# Substitutions in an antibody Fv against an FCD domain-containing protein

Target, a Rhodobacterales FCD domain-containing protein (possibly one domain of it): MHDILSLLATLSRPRLLVRAARLGANDYRRHPHLRRLLGSHALPGHGASVMRLLEIEAEFDEQRRSRDAAYSVSDHVEVLSAVMGEARLLRAQLSAGRDAVT

Starting Fv: VH: EVQLVQSGAEVKKPGDSLKISCKGSGYTSTNYYIGWVRQKPGKGLEWMGIIDIEDSVTRYSPSSLGQVSISVDKSISTAYLQWSSLKASDTAMYYCARWERYIVIAPDYEEKEYWGQGTLVTVSS VL: QSVLTQPPSVSAAPGQKVTISCSGSNSNFGGSWMSWYQQLPETAPKLLIYENNQRPSGIPDRFSGSKSGTSATLGITGLQTGDEADYYCGTDLDVDGGMVFGTGTKVTVL

Computed backbone of the complex, before any changes:
Amino acid sequence: MHDILSLLATLSRPRLLVRAARLGANDYRRHPHLRRLLGSHALPGHGASVMRLLEIEAEFDEQRRSRDAAYSVSDHVEVLSAVMGEARLLRAQLSAGRDAVT
Amino acid sequence: EVQLVQSGAEVKKPGDSLKISCKGSGYTSTNYYIGWVRQKPGKGLEWMGIIDIEDSVTRYSPSSLGQVSISVDKSISTAYLQWSSLKASDTAMYYCARWERYIVIAPDYEEKEYWGQGTLVTVSS
Amino acid sequence: QSVLTQPPSVSAAPGQKVTISCSGSNSNFGGSWMSWYQQLPETAPKLLIYENNQRPSGIPDRFSGSKSGTSATLGITGLQTGDEADYYCGTDLDVDGGMVFGTGTKVTVL
């Protein structure tokens, strides 16, 4: 998924959301957070997880933009934190893969 | 560098329509908002509303909703504030300002905020 | 009522310190983050402080901000004649792009 990181490089959101999500990303843990967000005990790899989280995040952002009564700022922040956490782990995985080839 | 240049001062009568502009330059992305802030004579700053340049979605303050219209022409990087029927109470200085959207996975951003020079609107009979 | 209340004016001699309070009657404006603006006579507002206590590049460290609960404070040390201006607190942009400004404080340098 060599284009996932390029896709993420174009994702922009309101600064309040991004700053709150960065704080939450410091405490991100795959098992409790990702399992709840994806509704699955079998956690995907980091690339697949990012793609799934982006689908969920897009639904929250549409709710925000349309002022949907169901919109939750805290849930949106949690999903964005998971996107950041999985993106960091994906980068680390890709770097480790290059080192292993040497 | 980013610059916001507003249209010139206006002298109008109650009932007139008016469209003032805020032209941006010095940037190439649409990852920002343009907002409008008014300052009535001798009064403080009042946020009126904002437009997301990427998707043209607008938000208005309660006092501005239904009273003004905010729009953008992306092809010329210009935002507008428009009245269909001015009132004497619309006499004010009107500023446009730009706020950045943040890239989710980028490092922390230093806050950058840009303001136009203001457009004085005078509405009197 | 979404009002951020500031004292109408404060004054001090050059070189002294002034503080400007900003009080909200409602704690839910854009979460808990506050900004401060300087408006020199006949100019557009200029951002001094964002996210309660952060200074943009080019703002001297004699400007400082703090926040506790629904109250925020701007401090100006080493007061200079060029600091004579109106100062506004404001909520930071919320997730929908909304914000509220304070009532404003005129700083006079004696």
């Amino acid at each position: 998924m060599h284009d996932i990181l390029s896709l993420l490089a174009t994702l922009s959101r309101p600064r309040l959301l991004v700053r709150a999500a960065r704080l939450g990303a410091n405490d991100y843990r795959r098992h409790p957070h990702l399992r709840r967000l994806l509704g699955s005990h079998a956690l995907p790899g980091h690339g697949a997880s990012v793609m799934r989280l982006l689908e969920i995040e897009a639904e929250f952002d549409e709710q925000r933009r349309s002022r949907d009564a169901a919109y939750s700022v805290s849930d949106h922040v949690e999903v964005l934190s998971a996107v950041m956490g999985e993106a960091r782990l994906l980068r680390a995985q890709l770097s480790a893969g290059r080192d292993a080839v040497t | 560098e980013v610059q916001l240049v507003q249209s010139g001062a206006e002298v109008k009568k109650p009932g007139d329509s008016l469209k003032i502009s805020c032209k941006g330059s010095g940037y190439t992305s649409t990852n920002y908002y343009i907002g409008w802030v008014r300052q009535k004579p001798g009064k403080g700053l009042e946020w009126m509303g904002i437009i997301d340049i990427e998707d043209s979605v607008t938000r208005y303050s309660p006092s501005s909703l239904g009273q003004v219209s905010i729009s953008v022409d992306k092809s010329i990087s210009t935002a507008y504030l428009q009245w269909s029927s001015l009132k004497a109470s619309d006499t004010a200085m009107y500023y446009c300002a730009r706020w950045e959207r943040y890239i989710v996975i980028a490092p922390d951003y230093e806050e950058k905020e840009y303001w136009g020079q203001g457009t004085l609107v005078t509405v009197s009979s | 009522q979404s009002v951020l209340t500031q004292p109408p004016s404060v004054s001090a001699a050059p070189g002294q310190k002034v503080t400007i309070s900003c009080s909200g009657s409602n704690s839910n404006f854009g979460g808990s983050w506050m900004s401060w603006y300087q408006q020199l006579p006949e100019t557009a507002p200029k951002l001094l402080i964002y996210e309660n206590n952060q200074r943009p590049s080019g703002i001297p460290d004699r400007f400082s901000g703090s926040k506790s609960g629904t109250s925020a404070t701007l401090g100006i040390t080493g007061l200079q004649t060029g600091d004579e201006a109106d100062y506004y607190c404001g909520t930071d942009l919320d997730v929908d792009g909304g914000m509220v400004f304070g009532t404003g404080t005129k700083v006079t340098v004696l």

The site is largely helical, mixing arginines with hydrophobic residues. Initially, heavy-chain CDR3 lies along target residues 8–22, while the light chain meets Leu16, Leu17 and several arginines.

Binder residues are marked HC (heavy chain) or LC (light chain), numbered sequentially along each chain; unmarked residues are the target's. All structures and binding effects are computed, not measured. Each trial modifies the incumbent, the best design so far, and is compared with it.

## Trial 1: HC Asn31Arg, Arg101Glu, Pro107Glu; LC Glu51Asp

HC Asn31 and HC Arg101 hydrogen-bond to Ser12, the latter uncomfortably near Arg13 and Arg64. HC Pro107 grazes Arg22, and LC Glu51 pairs with Arg19.

In this variant, the predicted interaction is greatly strengthened, making it the incumbent. The pose shifts: HC Glu101 bonds backbone-to-backbone with Arg15, HC Glu107 salt-bridges Arg88, LC Asp51 keeps Arg19, and HC Arg31 has no steady partner. Relieved repulsion and the new ion pair plausibly contribute.

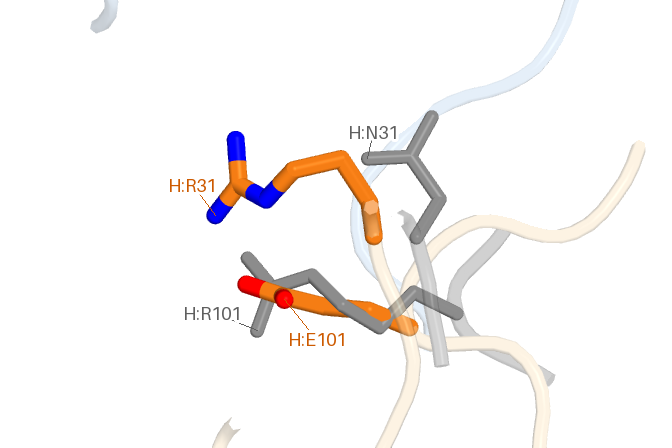
HC Arg101Glu and Asn31Arg, old binder overlaid on the new pose: old side chains are gray, new ones orange, and target residues (blue elsewhere) too distant to draw. These views use one predicted model apiece and draw its polar contacts as dashes; some don't hold up in repeat predictions, and the text doesn't count them.

## Trial 2: HC Glu100Ser, Ile105Leu, Glu107Phe

HC Glu100 brushes Arg15, HC Ile105 rests against Leu8, Leu11, Arg13 and Leu80, and HC Glu107 pairs with Arg88.

With these substitutions, predicted affinity holds, and the incumbent stays. HC Leu105 keeps that packing, while HC Phe107 lies against Ala87, Arg88 and Arg91. This, with a new HC Asp108–Arg91 salt bridge, may offset the lost pair.

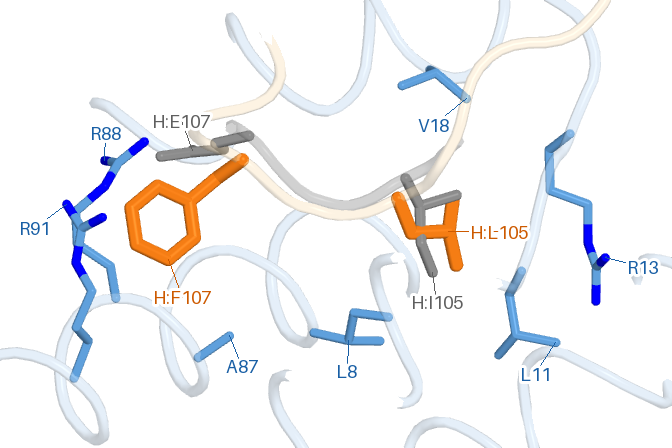
HC Ile105Leu and Glu107Phe with Leu8, Leu11, Arg88 and Arg91.

## Trial 3: LC Asp51Glu

LC Asp51 forms a salt bridge with Arg19.

In silico, affinity improves, and this reversion becomes the incumbent. LC Glu51 packs against Arg19 and pairs with both Arg19 and Arg22, probably because its extra methylene extends the carboxylate's reach.

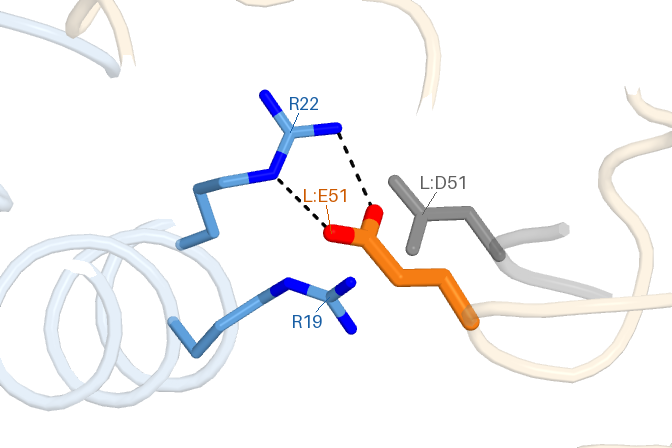
LC Asp51Glu with Arg19 and Arg22.

## Trial 4: HC Trp99Glu, Glu107Ser; LC Asp92Trp

HC Trp99 skims Arg15. HC Glu107 now pairs with Arg88 and Arg91, and LC Asp92 with Arg15 and Arg19.

In this variant, the modelled interaction is greatly weakened. HC Glu99 gains a salt bridge to Arg15, but HC Ser107 only grazes Arg91 and LC Trp92 rests on Leu16. The lost ion pairs likely outweigh the gain.

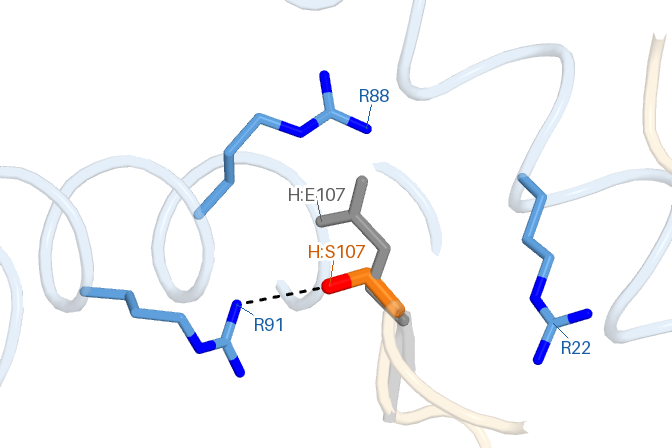
HC Glu107Ser with Arg22, Arg88 and Arg91.

## Trial 5: HC Tyr109Asp

HC Tyr109 lies against Arg22.

As a result of Tyr109Asp, predicted affinity decreases. HC Asp109 pairs with Arg22, but the LC Asp92–Arg19 bridge and LC Trp33–Leu23 packing disappear. The new salt bridge may cost more nearby than it returns.

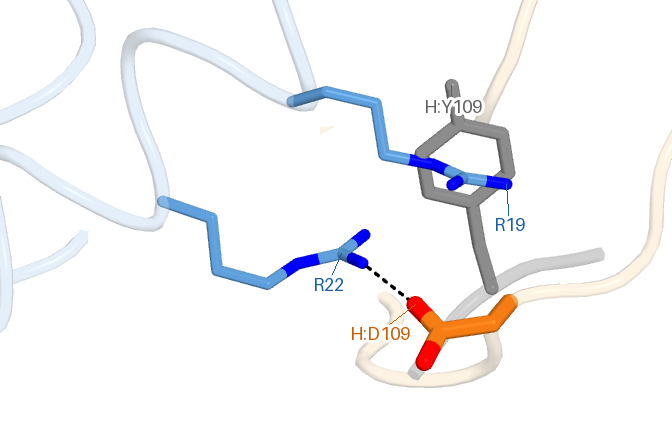
HC Tyr109Asp with Arg19 and Arg22, old binder overlaid on the new pose.

## Trial 6: HC Tyr102Glu, Glu107Pro; LC Trp33Pro, Asp92Glu

HC Tyr102 covers Ser12 through Pro14 and hydrogen-bonds to Arg64; LC Trp33 covers Arg19, Arg22 and Leu23. HC Glu107 and LC Asp92 each hold their arginines.

In silico, affinity declines steeply. LC Glu92 preserves its bridges, but HC Pro107 makes none. HC Glu102 retains Ser12 and Arg13, and LC Pro33 only Leu23. Losing both aromatic surface and ion pairs probably hurts.

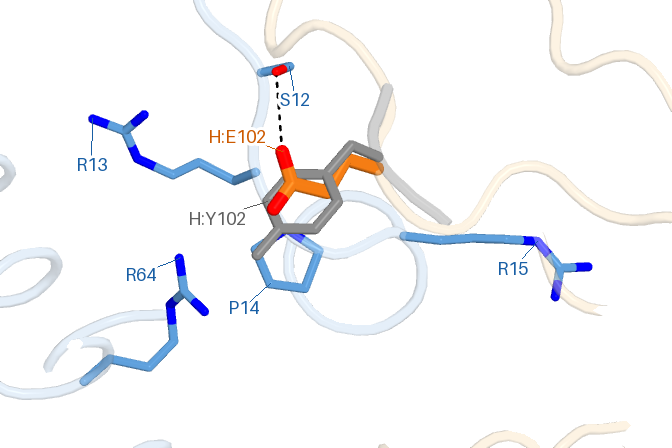
HC Tyr102Glu with Ser12, Arg13, Pro14 and Arg64.

## Trial 7: LC Asp92Asn

LC Asp92 bridges Arg15 and Arg19.

In the Asp92Asn variant, the predicted interaction is weakened. LC Asn92 merely leans on Arg19. The amide is similar in size but neutral, suggesting that charge matters in this arrangement.

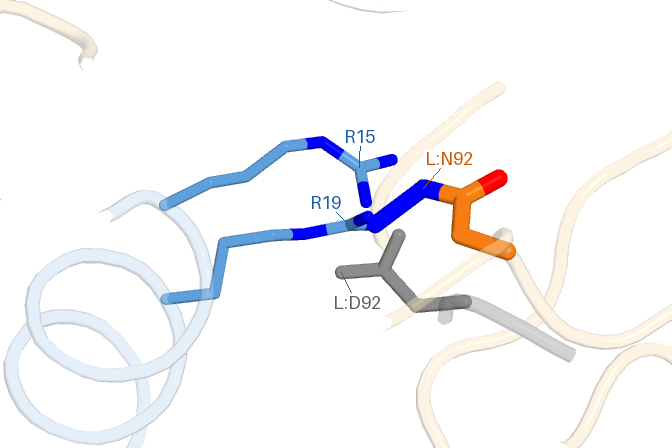
LC Asp92Asn with Arg15 and Arg19.

## Trial 8: HC Glu101Asp, Val104Asn; LC Gly31His

HC Glu101 bonds to Arg15 through the backbone, HC Val104 touches Ala9 and Leu11, and LC Gly31 grazes Leu23.

With these substitutions, computed affinity holds, leaving the incumbent in place. HC Asp101 keeps the backbone bond, while HC Asn104 and LC His31 make only glancing contacts. These side chains seem to bear little load in this pose.

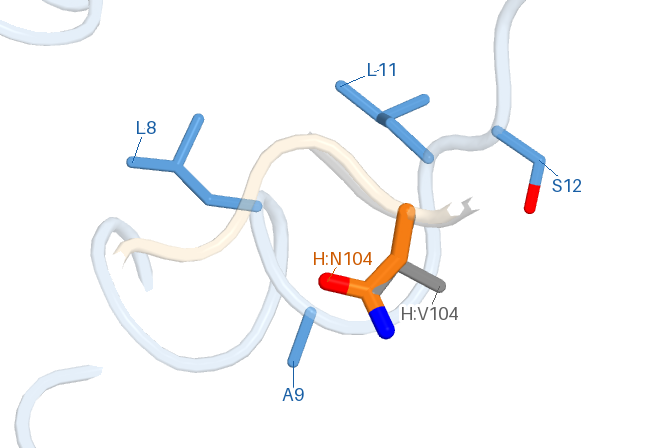
HC Val104Asn with Leu8, Ala9, Leu11 and Ser12.

## Trial 9: HC Glu107Pro

HC Glu107 pairs with Arg88 and Arg91, and its backbone bonds to Arg22.

In silico, affinity falls far below the incumbent's. HC Pro107 has no lasting contact. Proline removes the charge and constrains the backbone; since phenylalanine is tolerated in trial 2, lost engagement may matter more than charge alone.

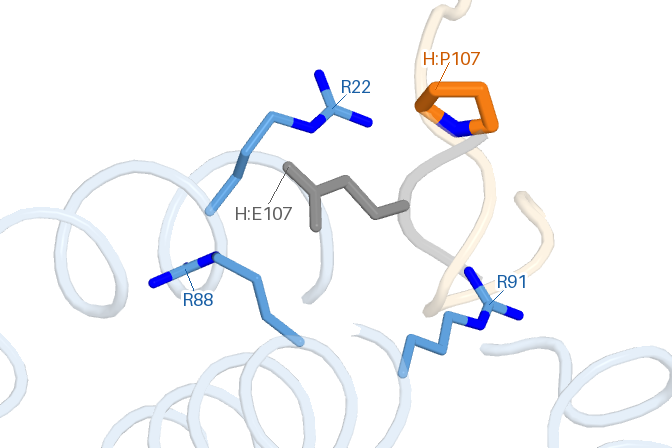
HC Glu107Pro with Arg22, Arg88 and Arg91.

## Trial 10: HC Trp99Phe, Tyr102Asn, Ile103Met

HC Trp99 brushes Arg15, HC Tyr102 spans Ser12 through Pro14 and reaches Arg64, and HC Ile103 contacts Arg13, Arg15 and Val18.

In this variant, the modelled interaction is weakened. HC Met103 keeps those contacts and adds Arg19, but HC Phe99 disengages and HC Asn102 retains only Arg13. Losing the tyrosine ring is a plausible cause.

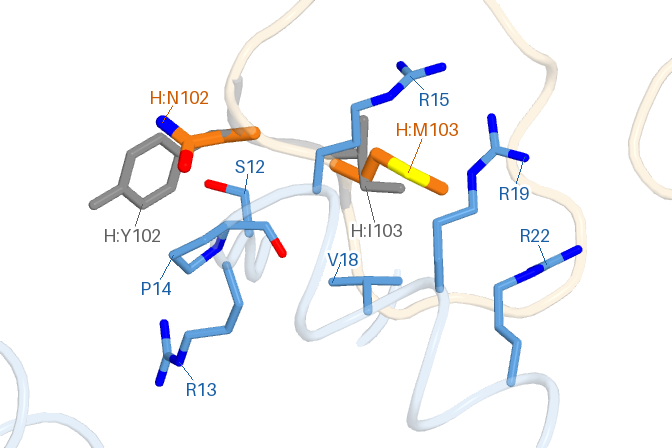
HC Ile103Met and Tyr102Asn with Arg13, Arg15, Val18 and Arg19.

## Trial 11: HC Ile103Val, Ile105Ser; LC Gly30Thr

HC Ile103 packs against Arg15 and Val18, and HC Ile105 against Leu8, Leu11, Arg13 and Leu80. LC Gly30 has no steady partner.

With these substitutions, predicted affinity decreases. HC Val103 touches only Ala9, HC Ser105 only Leu8, and LC Thr30 stays unengaged. Shrinking both isoleucines together likely leaves the hydrophobic patch poorly covered.

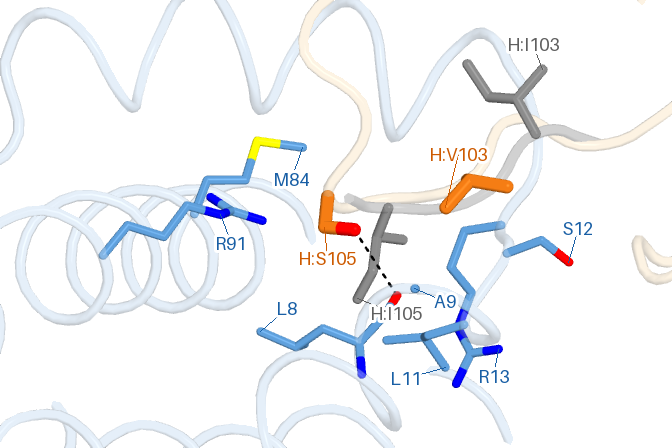
HC Ile105Ser and Ile103Val with Leu8, Ala9, Leu11 and Arg13.

## Trial 12: LC Trp33Tyr

LC Trp33 covers Arg19, Arg22 and Leu23, hydrogen-bonding to the Arg19 backbone.

In silico, affinity is on par with the incumbent, which stays. LC Tyr33 covers the same residues and bonds to the Leu23 backbone instead. Either polar aromatic apparently serves.

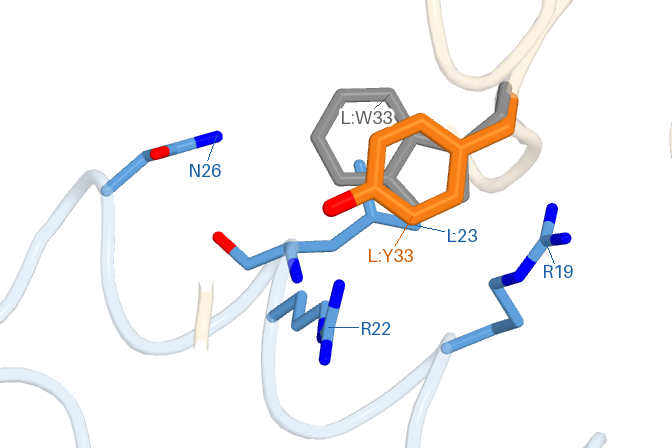
LC Trp33Tyr with Arg19, Arg22 and Leu23.

## Trial 13: HC Ile105Gly, Tyr109Asp; LC Asp92Asn

HC Ile105 occupies the Leu8, Leu11 and Leu80 patch, HC Tyr109 rests on Arg22, and LC Asp92 bridges Arg15 and Arg19.

In this variant, the predicted interaction is strengthened, giving a new incumbent. HC Gly105 makes backbone bonds to Leu8 and Arg91, HC Asp109 pairs with Arg22, and LC Asn92 touches Leu16. HC Val104 now sits against Leu11, Leu80 and Met84.

Two of these substitutions lower predicted affinity alone. Glycine may let the loop reseat so that they fit, but it is never tried separately.

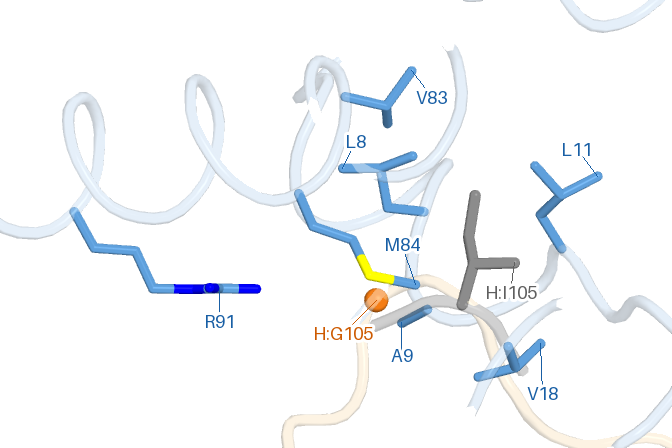
HC Ile105Gly with Leu8, Leu11, Met84 and Arg91.

## Trial 14: HC Val57Ile, Glu100Leu, Asp109Thr; LC Tyr50Trp

HC Asp109 pairs with Arg22. HC Val57, HC Glu100 and LC Tyr50 graze Arg67, Arg15 and Arg19, respectively.

With these substitutions, computed affinity decreases. HC Thr109 makes only a hydrogen bond to Arg22, and the others remain peripheral. Removing two acids beside arginines may explain the decline.

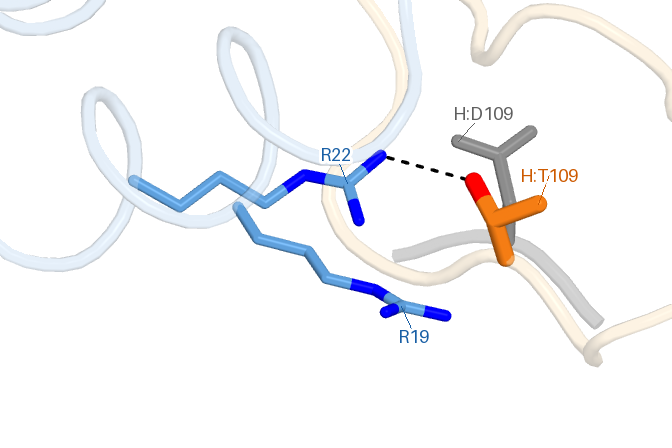
HC Asp109Thr with Arg19 and Arg22.

## Trial 15: HC Trp99Gln, Glu100Gln, Val104Trp

HC Trp99 now packs against Arg15, which HC Glu100 skims. HC Val104 nestles among Leu11, Ser12, Arg13, Leu80 and Met84.

In silico, affinity declines sharply. Neither glutamine holds the target. HC Trp104 still reaches the hydrophobic patch, but HC Tyr102 loses Arg19 and HC Ile103 loses Ala9. Despite new salt bridges elsewhere, the bulky indole may unsettle the loop.

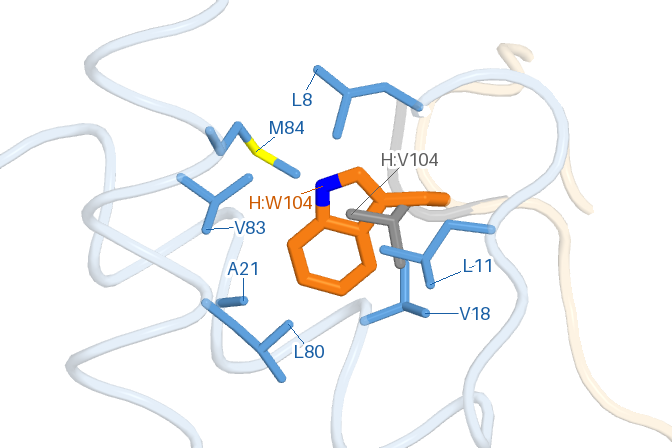
HC Val104Trp with Leu11, Val18, Leu80 and Met84.

## Trial 16: HC Glu101Leu

HC Glu101 hydrogen-bonds to Ser12 and lies along Ser12, Arg13 and Pro14.

In the Glu101Leu variant, the predicted interaction is weakened. HC Leu101 still touches Ser12 and Arg13 but loses the hydrogen bond and Pro14. An acid, glutamate or aspartate, probably suits this polar, positive spot better.

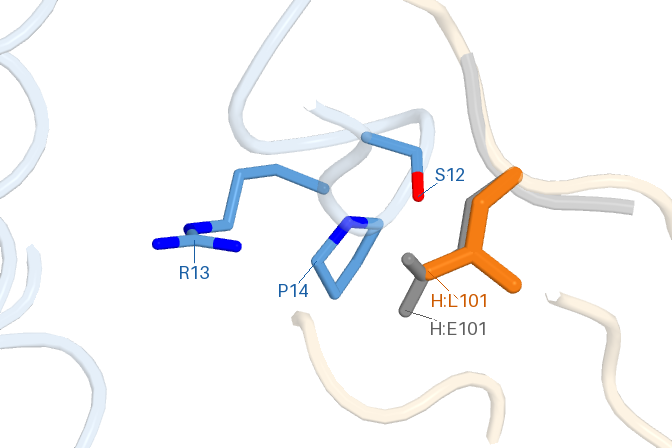
HC Glu101Leu with Ser12, Arg13 and Pro14.

## The final design and the target's preferences

The best design comes from trial 13, with a confidently modelled interface and far better predicted binding than the start. It carries HC Asn31Arg, Arg101Glu, Ile105Gly, Pro107Glu and Tyr109Asp, plus LC Asp92Asn.

Final Fv: VH: EVQLVQSGAEVKKPGDSLKISCKGSGYTSTRYYIGWVRQKPGKGLEWMGIIDIEDSVTRYSPSSLGQVSISVDKSISTAYLQWSSLKASDTAMYYCARWEEYIVGAEDDEEKEYWGQGTLVTVSS VL: QSVLTQPPSVSAAPGQKVTISCSGSNSNFGGSWMSWYQQLPETAPKLLIYENNQRPSGIPDRFSGSKSGTSATLGITGLQTGDEADYYCGTNLDVDGGMVFGTGTKVTVL

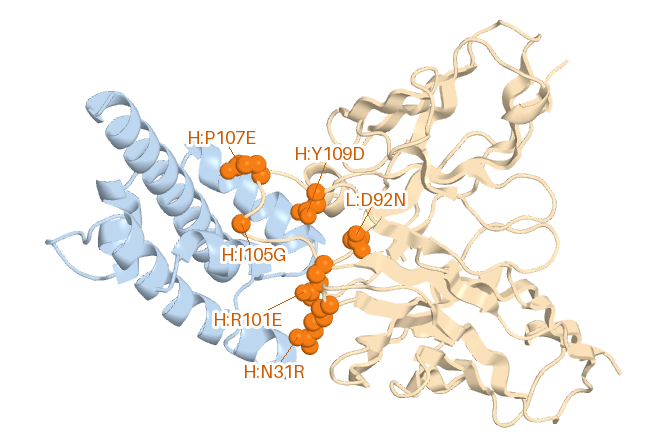
The final complex, target pale blue and binder pale orange, with side chains differing from the start as orange spheres.

The predictions favor acids around this arginine-rich site: HC Glu107 facing Arg88 and Arg91, LC Glu51 reaching Arg19, and an acid at HC 101 beside Ser12 and Arg13. They also favor retaining HC Tyr102, and tryptophan or tyrosine at LC 33 over Arg19 and Leu23.

The Leu11, Leu80 and Met84 patch appears to suit a modest aliphatic side chain, finally HC Val104, with neighboring backbone bonds securing the loop. HC Gly105, HC Asp109 and LC Asn92 are favored as a set.

The predictions argue against proline at HC 107, leucine at HC 101 and, less certainly, bulk at HC 104 or shrinking HC 103 and 105 together. A new salt bridge is best judged alongside the contacts it displaces.